# Side-chain replacements in a minibinder against a LytR/AlgR regulator

The target is a LytR/AlgR family response regulator transcription factor from Ruminococcus bicirculans, possibly just one domain of it.

Target sequence: MIRVAICDDDKHMQESLSKYLLDYSIQCDREIDHAEFDTCEELMDEYLKGNSFDVILLDIEFKNNDEKQMNGIELGKRLRGLYANDNTAIVYVTSYGEYAIDSIKIRPYDYIKKPITYERIVEFFETYYLDQAKRKKGV

Starting binder: MYLVKYYFIIRFKENGIKYTLSKPPEKVAKRISEISEDARPGDVVEFEVDGTTYTLENYVIEL

Predicted starting complex, target first:
């Protein structure tokens, strides 16, 4: 069983990703729990409480009137800095392709330009599960 | 003709965060068993355990 965080302030995107996760979980017999966060701060707060996720589907830009709101690049940097042996798969799902270079030091697992499709989600997870199986063998 | 499957999806909201669980927590499993006996496809039922409100959805997916 894996735990997935969806972090995006677009409710339509949250609903689409939630549906894709449910459909994939059922069709491919994968146990997946997920949680939906409106802001990077909410997700960071869960980590500070000792709650973590295996996969984070993370938008970069959050529409807000607060200039100090954490964006997805800042969240990624914080998670990597606080958790030295961090194996969390950070997957950026965003409308903005230009941030891919800025994300290199975060070592994201994948970078997906919106619009997202069910097929693209399946592709990511099938790769992810193969990689997890290889890690078990390599122990 | 298509085959369909029905799955019971558990959701709750806590501190503004929406959670969706693949398995019911043990503390709610008995309550779900009672509710799900008459559930129809697409039904959504709200219930409460220990002050937390949960929703049970009989989720339909085409195979």
């Amino acid at each position: 069983m894996i735990r997935v965080a969806i972090c995006d302030d677009d409710k339509h995107m949250q609903e689409s990703l939630s549906k894709y996760l449910l459909d994939y979980s059922i069709q491919c017999d994968r146990e997946i729990d997920h949680a939906e966060f409106d802001t990077c701060e909410e997700l960071m707060d869960e980590y500070l409480k000792g709650n973590s996720f295996d996969v984070i589907l993370l938008d970069i830009e959050f529409k807000n009137n607060d200039e100090k709101q954490m964006n997805g690049i800042e969240l990624g940097k914080r998670l990597r800095g606080l958790y030295a042996n961090d194996n969390t798969a950070i997957v950026y799902v965003t409308s903005y392709g230009e941030y891919a270079i800025d994300s290199i030091k975060i070592r994201p697992y994948d970078y997906i330009k919106k619009p997202i499709t069910y097929e693209r989600i399946v592709e990511f997870f099938e790769t992810y599960y193969l990689d997890q199986a290889k890690r078990k063998k390599g122990v | 003709m298509y085959l369909v499957k029905y799955y019971f999806i558990i959701r709750f909201k806590e501190n503004g965060i929406k959670y969706t669980l693949s398995k019911p927590p043990e503390k709610v499993a008995k309550r779900i068993s009672e509710i799900s006996e008459d559930a129809r496809p697409g039904d959504v039922v709200e219930f409460e355990v220990d002050g937390t409100t949960y929703t049970l959805e009989n989720y339909v997916i085409e195979l």

Nothing here is measured: every structure and every effect on binding is a computed prediction.

## Lys18Tyr, Ser22Gly and Ile61Arg

The variant carrying Lys18Tyr, Ser22Gly and Ile61Arg is predicted to bind worse than the parent sequence, the best design so far. Tyr18 keeps a backbone hydrogen bond to the target's Glu36 but cannot form lysine's salt bridge. Gly22 trades a side-chain hydrogen bond to target Asp33 for a backbone bond to Ile32. Arg61 pairs with target Asp23 but gives up packing against Asp23, Ile26 and Gln27. The new bonds apparently do not cover the losses.

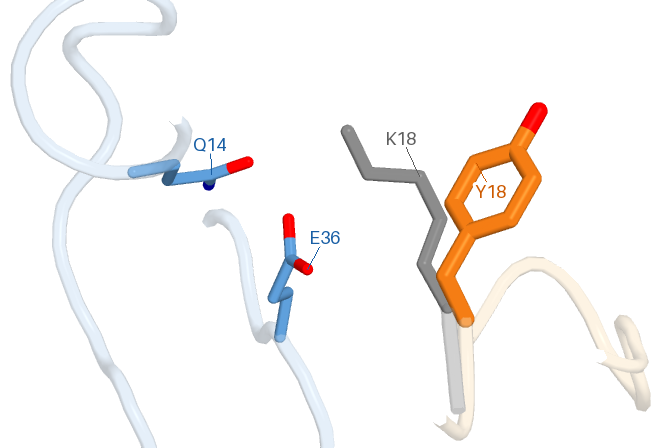
Lys18Tyr beside target Gln14 and Glu36, with the old side chain gray, the new one orange and target residues blue. Only one of the repeated predictions is pictured each time, with dashes for its possible hydrogen bonds; the description keeps to bonds found in a majority of the models.

## Tyr7Asn, Tyr19Lys and Leu21Tyr

In predicted binding, combining Tyr7Asn, Tyr19Lys and Leu21Tyr is a long step backward. The original residues rest against the target's Ile26, Ala35 and Asp33, respectively. The variant has no reliable modelled placement on the target, so the damage cannot be traced to any one replacement.

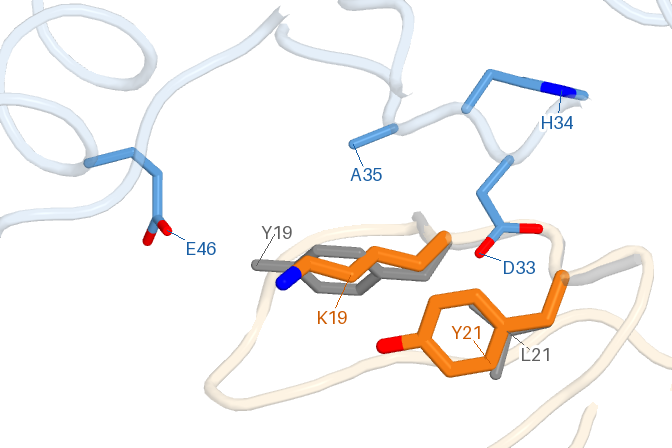
Tyr19Lys and Leu21Tyr with target Asp33, His34, Ala35 and Glu46.

## Asn15Asp

Asn15Asp modifies a binder loop, and predicted affinity holds about steady. Asn15 only grazes the target's Lys49, while aspartate forms a salt bridge with it. Meanwhile, binder Leu21 loses its packing on target Asp33. Exposed ion pairs often add little because water competes for both partners, which may apply here. The parent sequence stays.

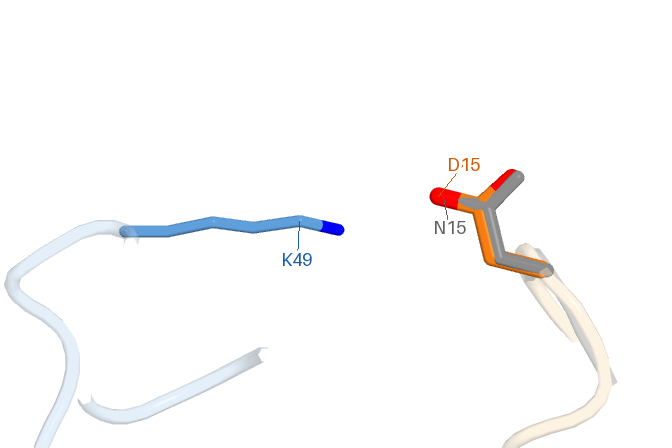
Asn15Asp next to target Lys49.

## Lys18Arg, Ser22Phe and Tyr59Lys

For Lys18Arg, Ser22Phe and Tyr59Lys together, the predicted result is a large gain in binding, and this variant becomes the parent sequence.

Like lysine, Arg18 on the binder's second strand packs on target Glu36, bonds to its backbone and sits near the like-charged Lys11. Its broad guanidinium group adds a hydrogen bond to target Gln14 and moves the salt bridge from Glu36 to Asp38.

In the following loop, Phe22 gives up serine's side-chain bond to target Asp33 but keeps the backbone one, and lays its ring against the target's Leu22, Ser25, Glu31 and Ile32. Lys59 still touches target Ile26 but loses tyrosine's packing on Leu22 and hydrogen bonds to Lys19 and Asp23. Burying the phenylalanine is a plausible source of the gain, though the replacements are not separated here.

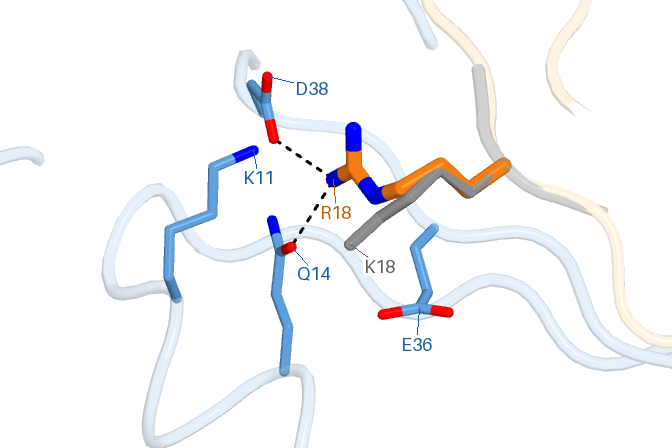
Lys18Arg among target Lys11, Gln14, Glu36 and Asp38.

## Pro24Leu

The Pro24Leu variant is modelled as a worse binder than the parent sequence. Neither residue makes lasting contact with the target. Proline restricts the backbone, so it may help shape the binder loop that carries Phe22.

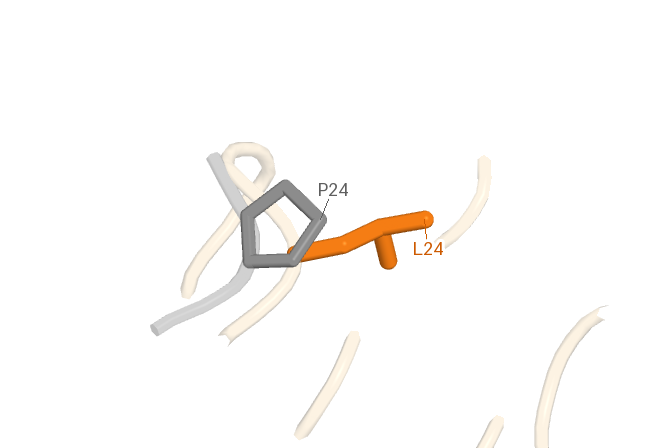
Pro24Leu, with no target residue near enough to draw.

## Phe8Thr, Thr53Ile and Glu62Lys

For predicted binding, Phe8Thr with Thr53Ile and Glu62Lys is a major setback. All three strand positions lack steady target contacts before and after, yet the interface shifts. Binder Phe22 swaps target Ile32 for Ile26, and binder Lys23 exchanges its backbone bond to target Asp33 for salt bridges to Glu31 and Asp33. A disturbed binder fold could be responsible.

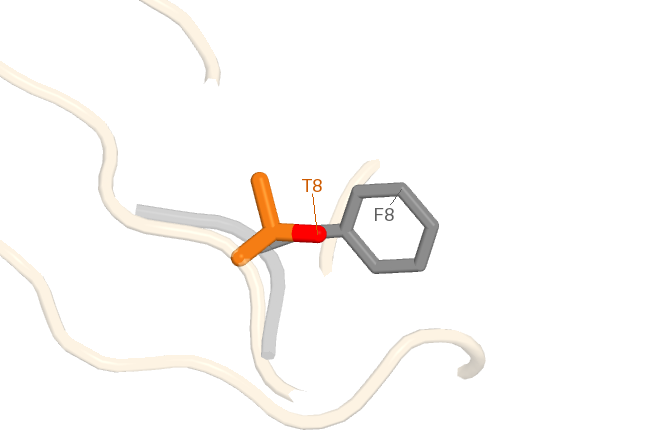
Phe8Thr, with no target residue within drawing range.

## Ile17Ala, Pro24Leu and Val28Ile

With Ile17Ala, Pro24Leu and Val28Ile, computed affinity falls sharply. Ile17 packs against the target's Phe37 and Glu46, whereas alanine merely brushes Glu36. The two loop positions remain out of steady contact. Pro24Leu is unfavorable alone and probably contributes.

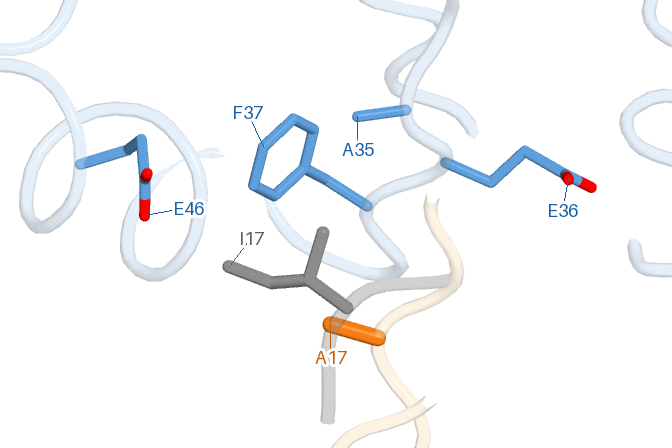
Ile17Ala with target Ala35, Glu36, Phe37 and Glu46.

## Arg18Lys, Phe22Asn and Pro24Leu

When Arg18Lys, Phe22Asn and Pro24Leu are combined, the prediction is a heavy loss of binding. Lys18 keeps the bond to target Gln14 but pairs with Glu36 instead of Asp38. Asn22 hydrogen-bonds to the backbone of target Ile32 and loses all the ring's packing. That loss is a likely cause, though Pro24Leu again complicates the comparison.

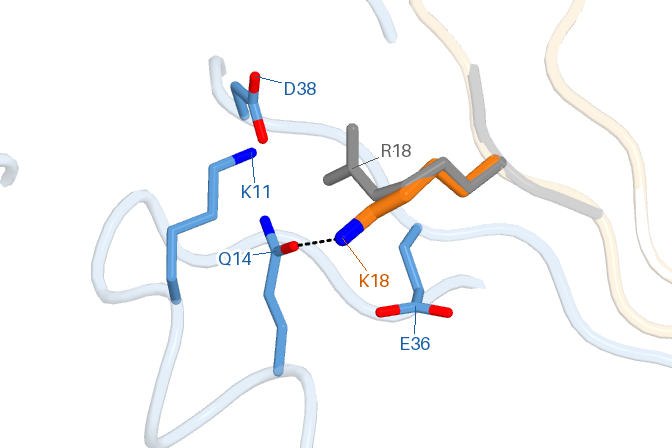
Arg18Lys with target Lys11, Gln14, Glu36 and Asp38.

## Arg18Met

The Arg18Met variant is expected to bind less well than the parent sequence. Methionine preserves the packing and backbone bond with target Glu36 and removes the like charge near Lys11, but loses the links to Gln14 and Asp38. This suggests that arginine's polar contacts are worth more than the repulsion costs.

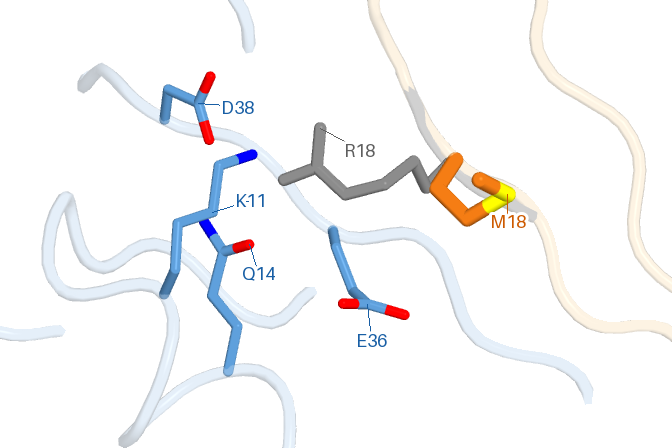
Arg18Met with target Lys11, Gln14, Glu36 and Asp38.

## Ile17Ala

In terms of predicted binding, Ile17Ala alone is neither a clear gain nor a clear loss, and the parent sequence is kept. Alanine still touches the target's Phe37, though no longer Glu46. Bulk seems dispensable here, so the earlier triple variant probably suffers from its loop replacements or from the combination.

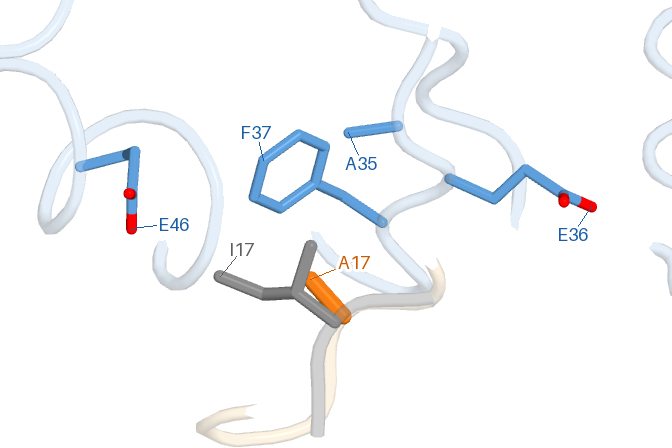
Ile17Ala near target Ala35, Glu36, Phe37 and Glu46.

## Tyr6Thr

Tyr6Thr alters the binder's first strand, and predicted affinity rises, making this the new parent sequence. Neither side chain has a steady target contact, so the contacts do not explain the gain. Threonine's branched side chain suits strands and might steady this one.

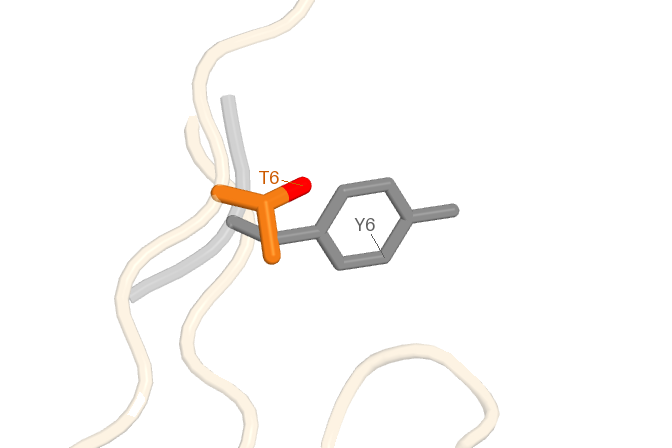
Tyr6Thr, with no target residue close enough to show.

## Arg18Asn, Tyr19Leu and Leu21His

For the variant with Arg18Asn, Tyr19Leu and Leu21His, the computed result is a steep drop in binding. No dependable bound arrangement emerges. The original residues contact the target's Gln14, Glu36, Asp38, Ala35 and Asp33, all from the binder strand that pairs with the target's backbone. Changing them together may undermine that pairing.

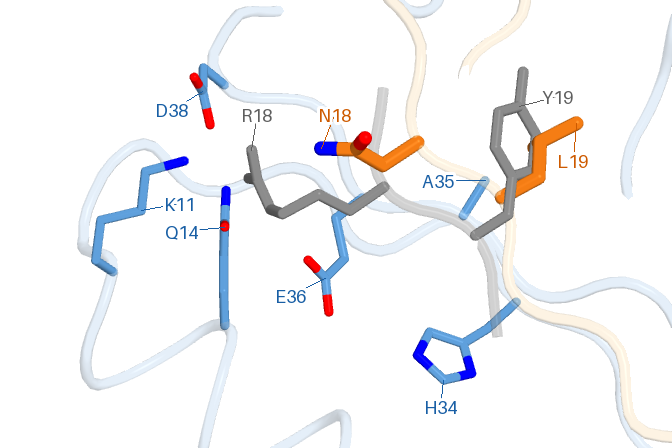
Arg18Asn and Tyr19Leu with target Lys11, Gln14, His34, Ala35, Glu36 and Asp38.

## Phe22Met

The Phe22Met variant is a weaker predicted binder than the parent sequence. Methionine retains packing on the target's Ser25 and Ile32 and the backbone bond to Asp33, but no longer packs on Leu22 or Glu31. Hydrophobicity alone seems insufficient: a broad, flat ring covers this patch better than a slender, flexible chain.

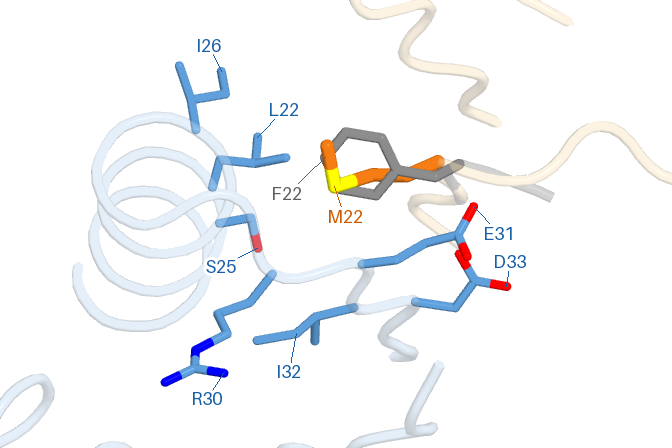
Phe22Met with target Leu22, Ser25, Ile26, Arg30, Glu31, Ile32 and Asp33.

## Tyr7His

In modelled binding, Tyr7His is a large step down. In the current parent sequence, Tyr7 packs on target Ile26 and hydrogen-bonds to both that residue's backbone and Asp29. The shorter histidine keeps only the packing, and binder Phe22 also loses contact with target Leu22 and Ile32. Tyrosine's reach and hydroxyl appear to anchor this end of the interface.

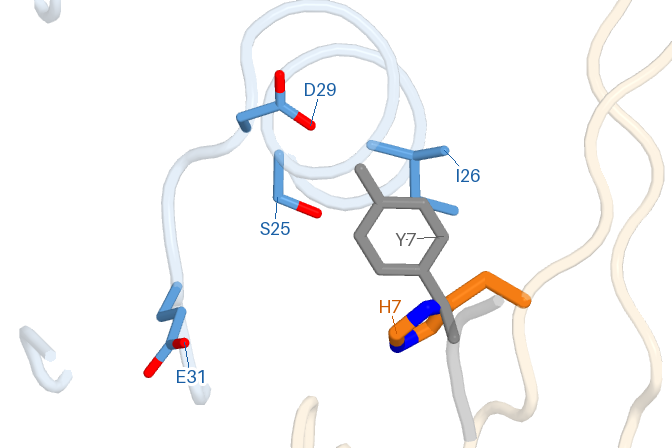
Tyr7His with target Ser25, Ile26, Asp29 and Glu31.

## Phe8Thr, Ile32Leu and Asn58Tyr

The binder takes on Phe8Thr, Ile32Leu and Asn58Tyr, and its predicted affinity falls. None of these positions steadily touches the target, leaving the decline unexplained by contacts. Both variants containing Phe8Thr lose ground, hinting at a structural role for Phe8, though it is never replaced alone.

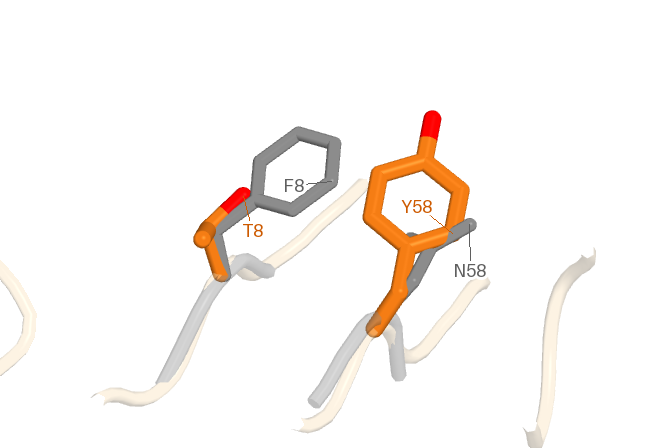
Phe8Thr and Asn58Tyr, with no target residue near enough to include.

## Arg18Lys, Phe22Ser and Asn58Lys

With Arg18Lys, Phe22Ser and Asn58Lys, the outcome is a large predicted loss of binding. Lys18 pairs with target Glu36 and lacks arginine's bonds to Gln14 and Asp38. Ser22 regains its side-chain bond to target Asp33 but forfeits the ring's packing, while binder position 58 stays out of contact. These two reversions support the idea that Arg18, Phe22 or both drive the earlier large gain.

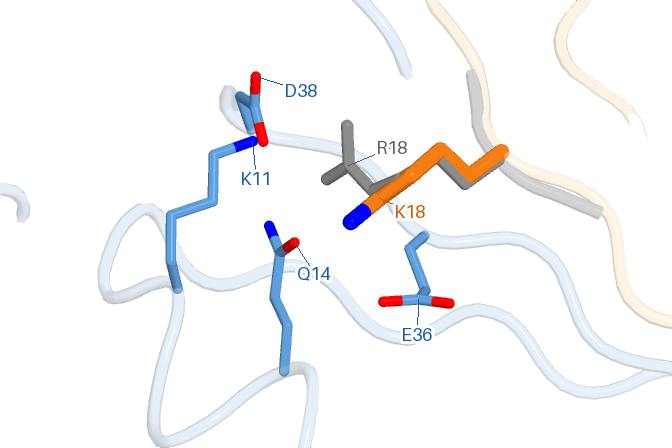
Arg18Lys alongside target Lys11, Gln14, Glu36 and Asp38.

## Lys5Glu, Arg11Gln and Leu21Glu

The variant with Lys5Glu, Arg11Gln and Leu21Glu is predicted to bind far worse than the parent sequence. Lys5 packs against target Asp29 and forms a salt bridge with it, whereas Glu5 brings a like charge. Glu21 still packs on target Asp33 but also sets acid against acid. Gln11 loses only a glancing contact with target Leu22, so charge repulsion is the likeliest explanation.

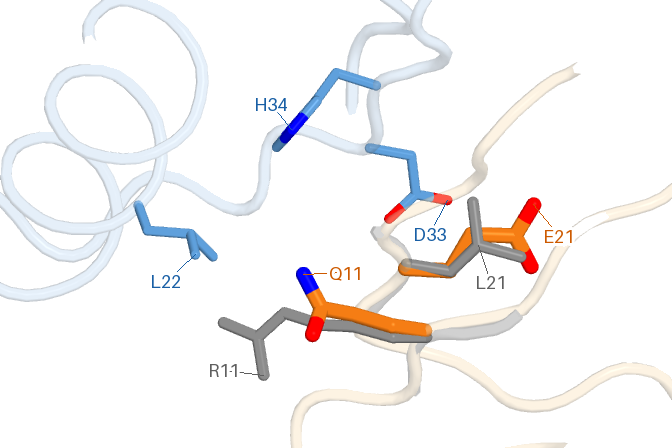
Leu21Glu and Arg11Gln with target Leu22, Asp33 and His34.

## What this target wants from a binder

The best design carries Tyr6Thr, Lys18Arg, Ser22Phe and Tyr59Lys. It is predicted to bind far better than the starting binder, with a confidently modelled interface.

Final binder: MYLVKTYFIIRFKENGIRYTLFKPPEKVAKRISEISEDARPGDVVEFEVDGTTYTLENKVIEL

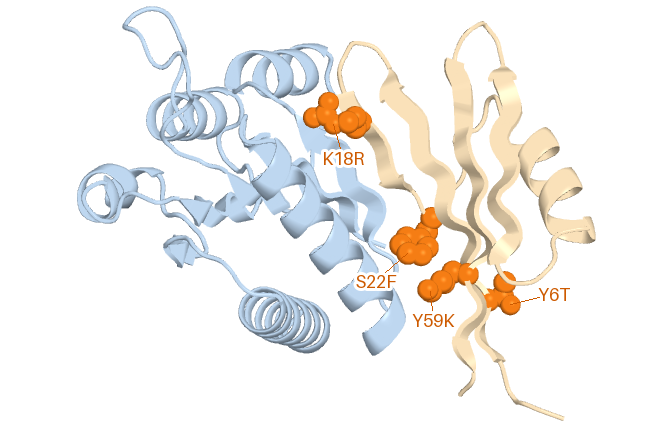
The final complex, with the target pale blue, the binder pale orange and side chains that differ from the start as orange spheres.

The predictions favor a binder strand running along the target's Asp33 to Phe37, with backbone hydrogen bonds from binder Arg18 to target Glu36 and from binder Thr20 to target His34. Three binder side chains stand out in single replacements: Tyr7, which packs on target Ile26 and bonds to its backbone and to Asp29; Arg18, which reaches target Gln14 and Asp38; and Phe22, whose ring covers target Leu22, Ser25, Glu31 and Ile32.

Among the other binder positions, the models favor keeping Pro24 and Thr6, while 17 tolerates alanine and an added salt bridge at 15 brings no clear benefit. Less certainly, they favor keeping Lys5, Phe8, Tyr19 and Leu21. They argue against acidic side chains facing target Asp29 and Asp33, against trading the ring at binder position 22 for a small polar group, and against assuming that residues away from the interface are free to change.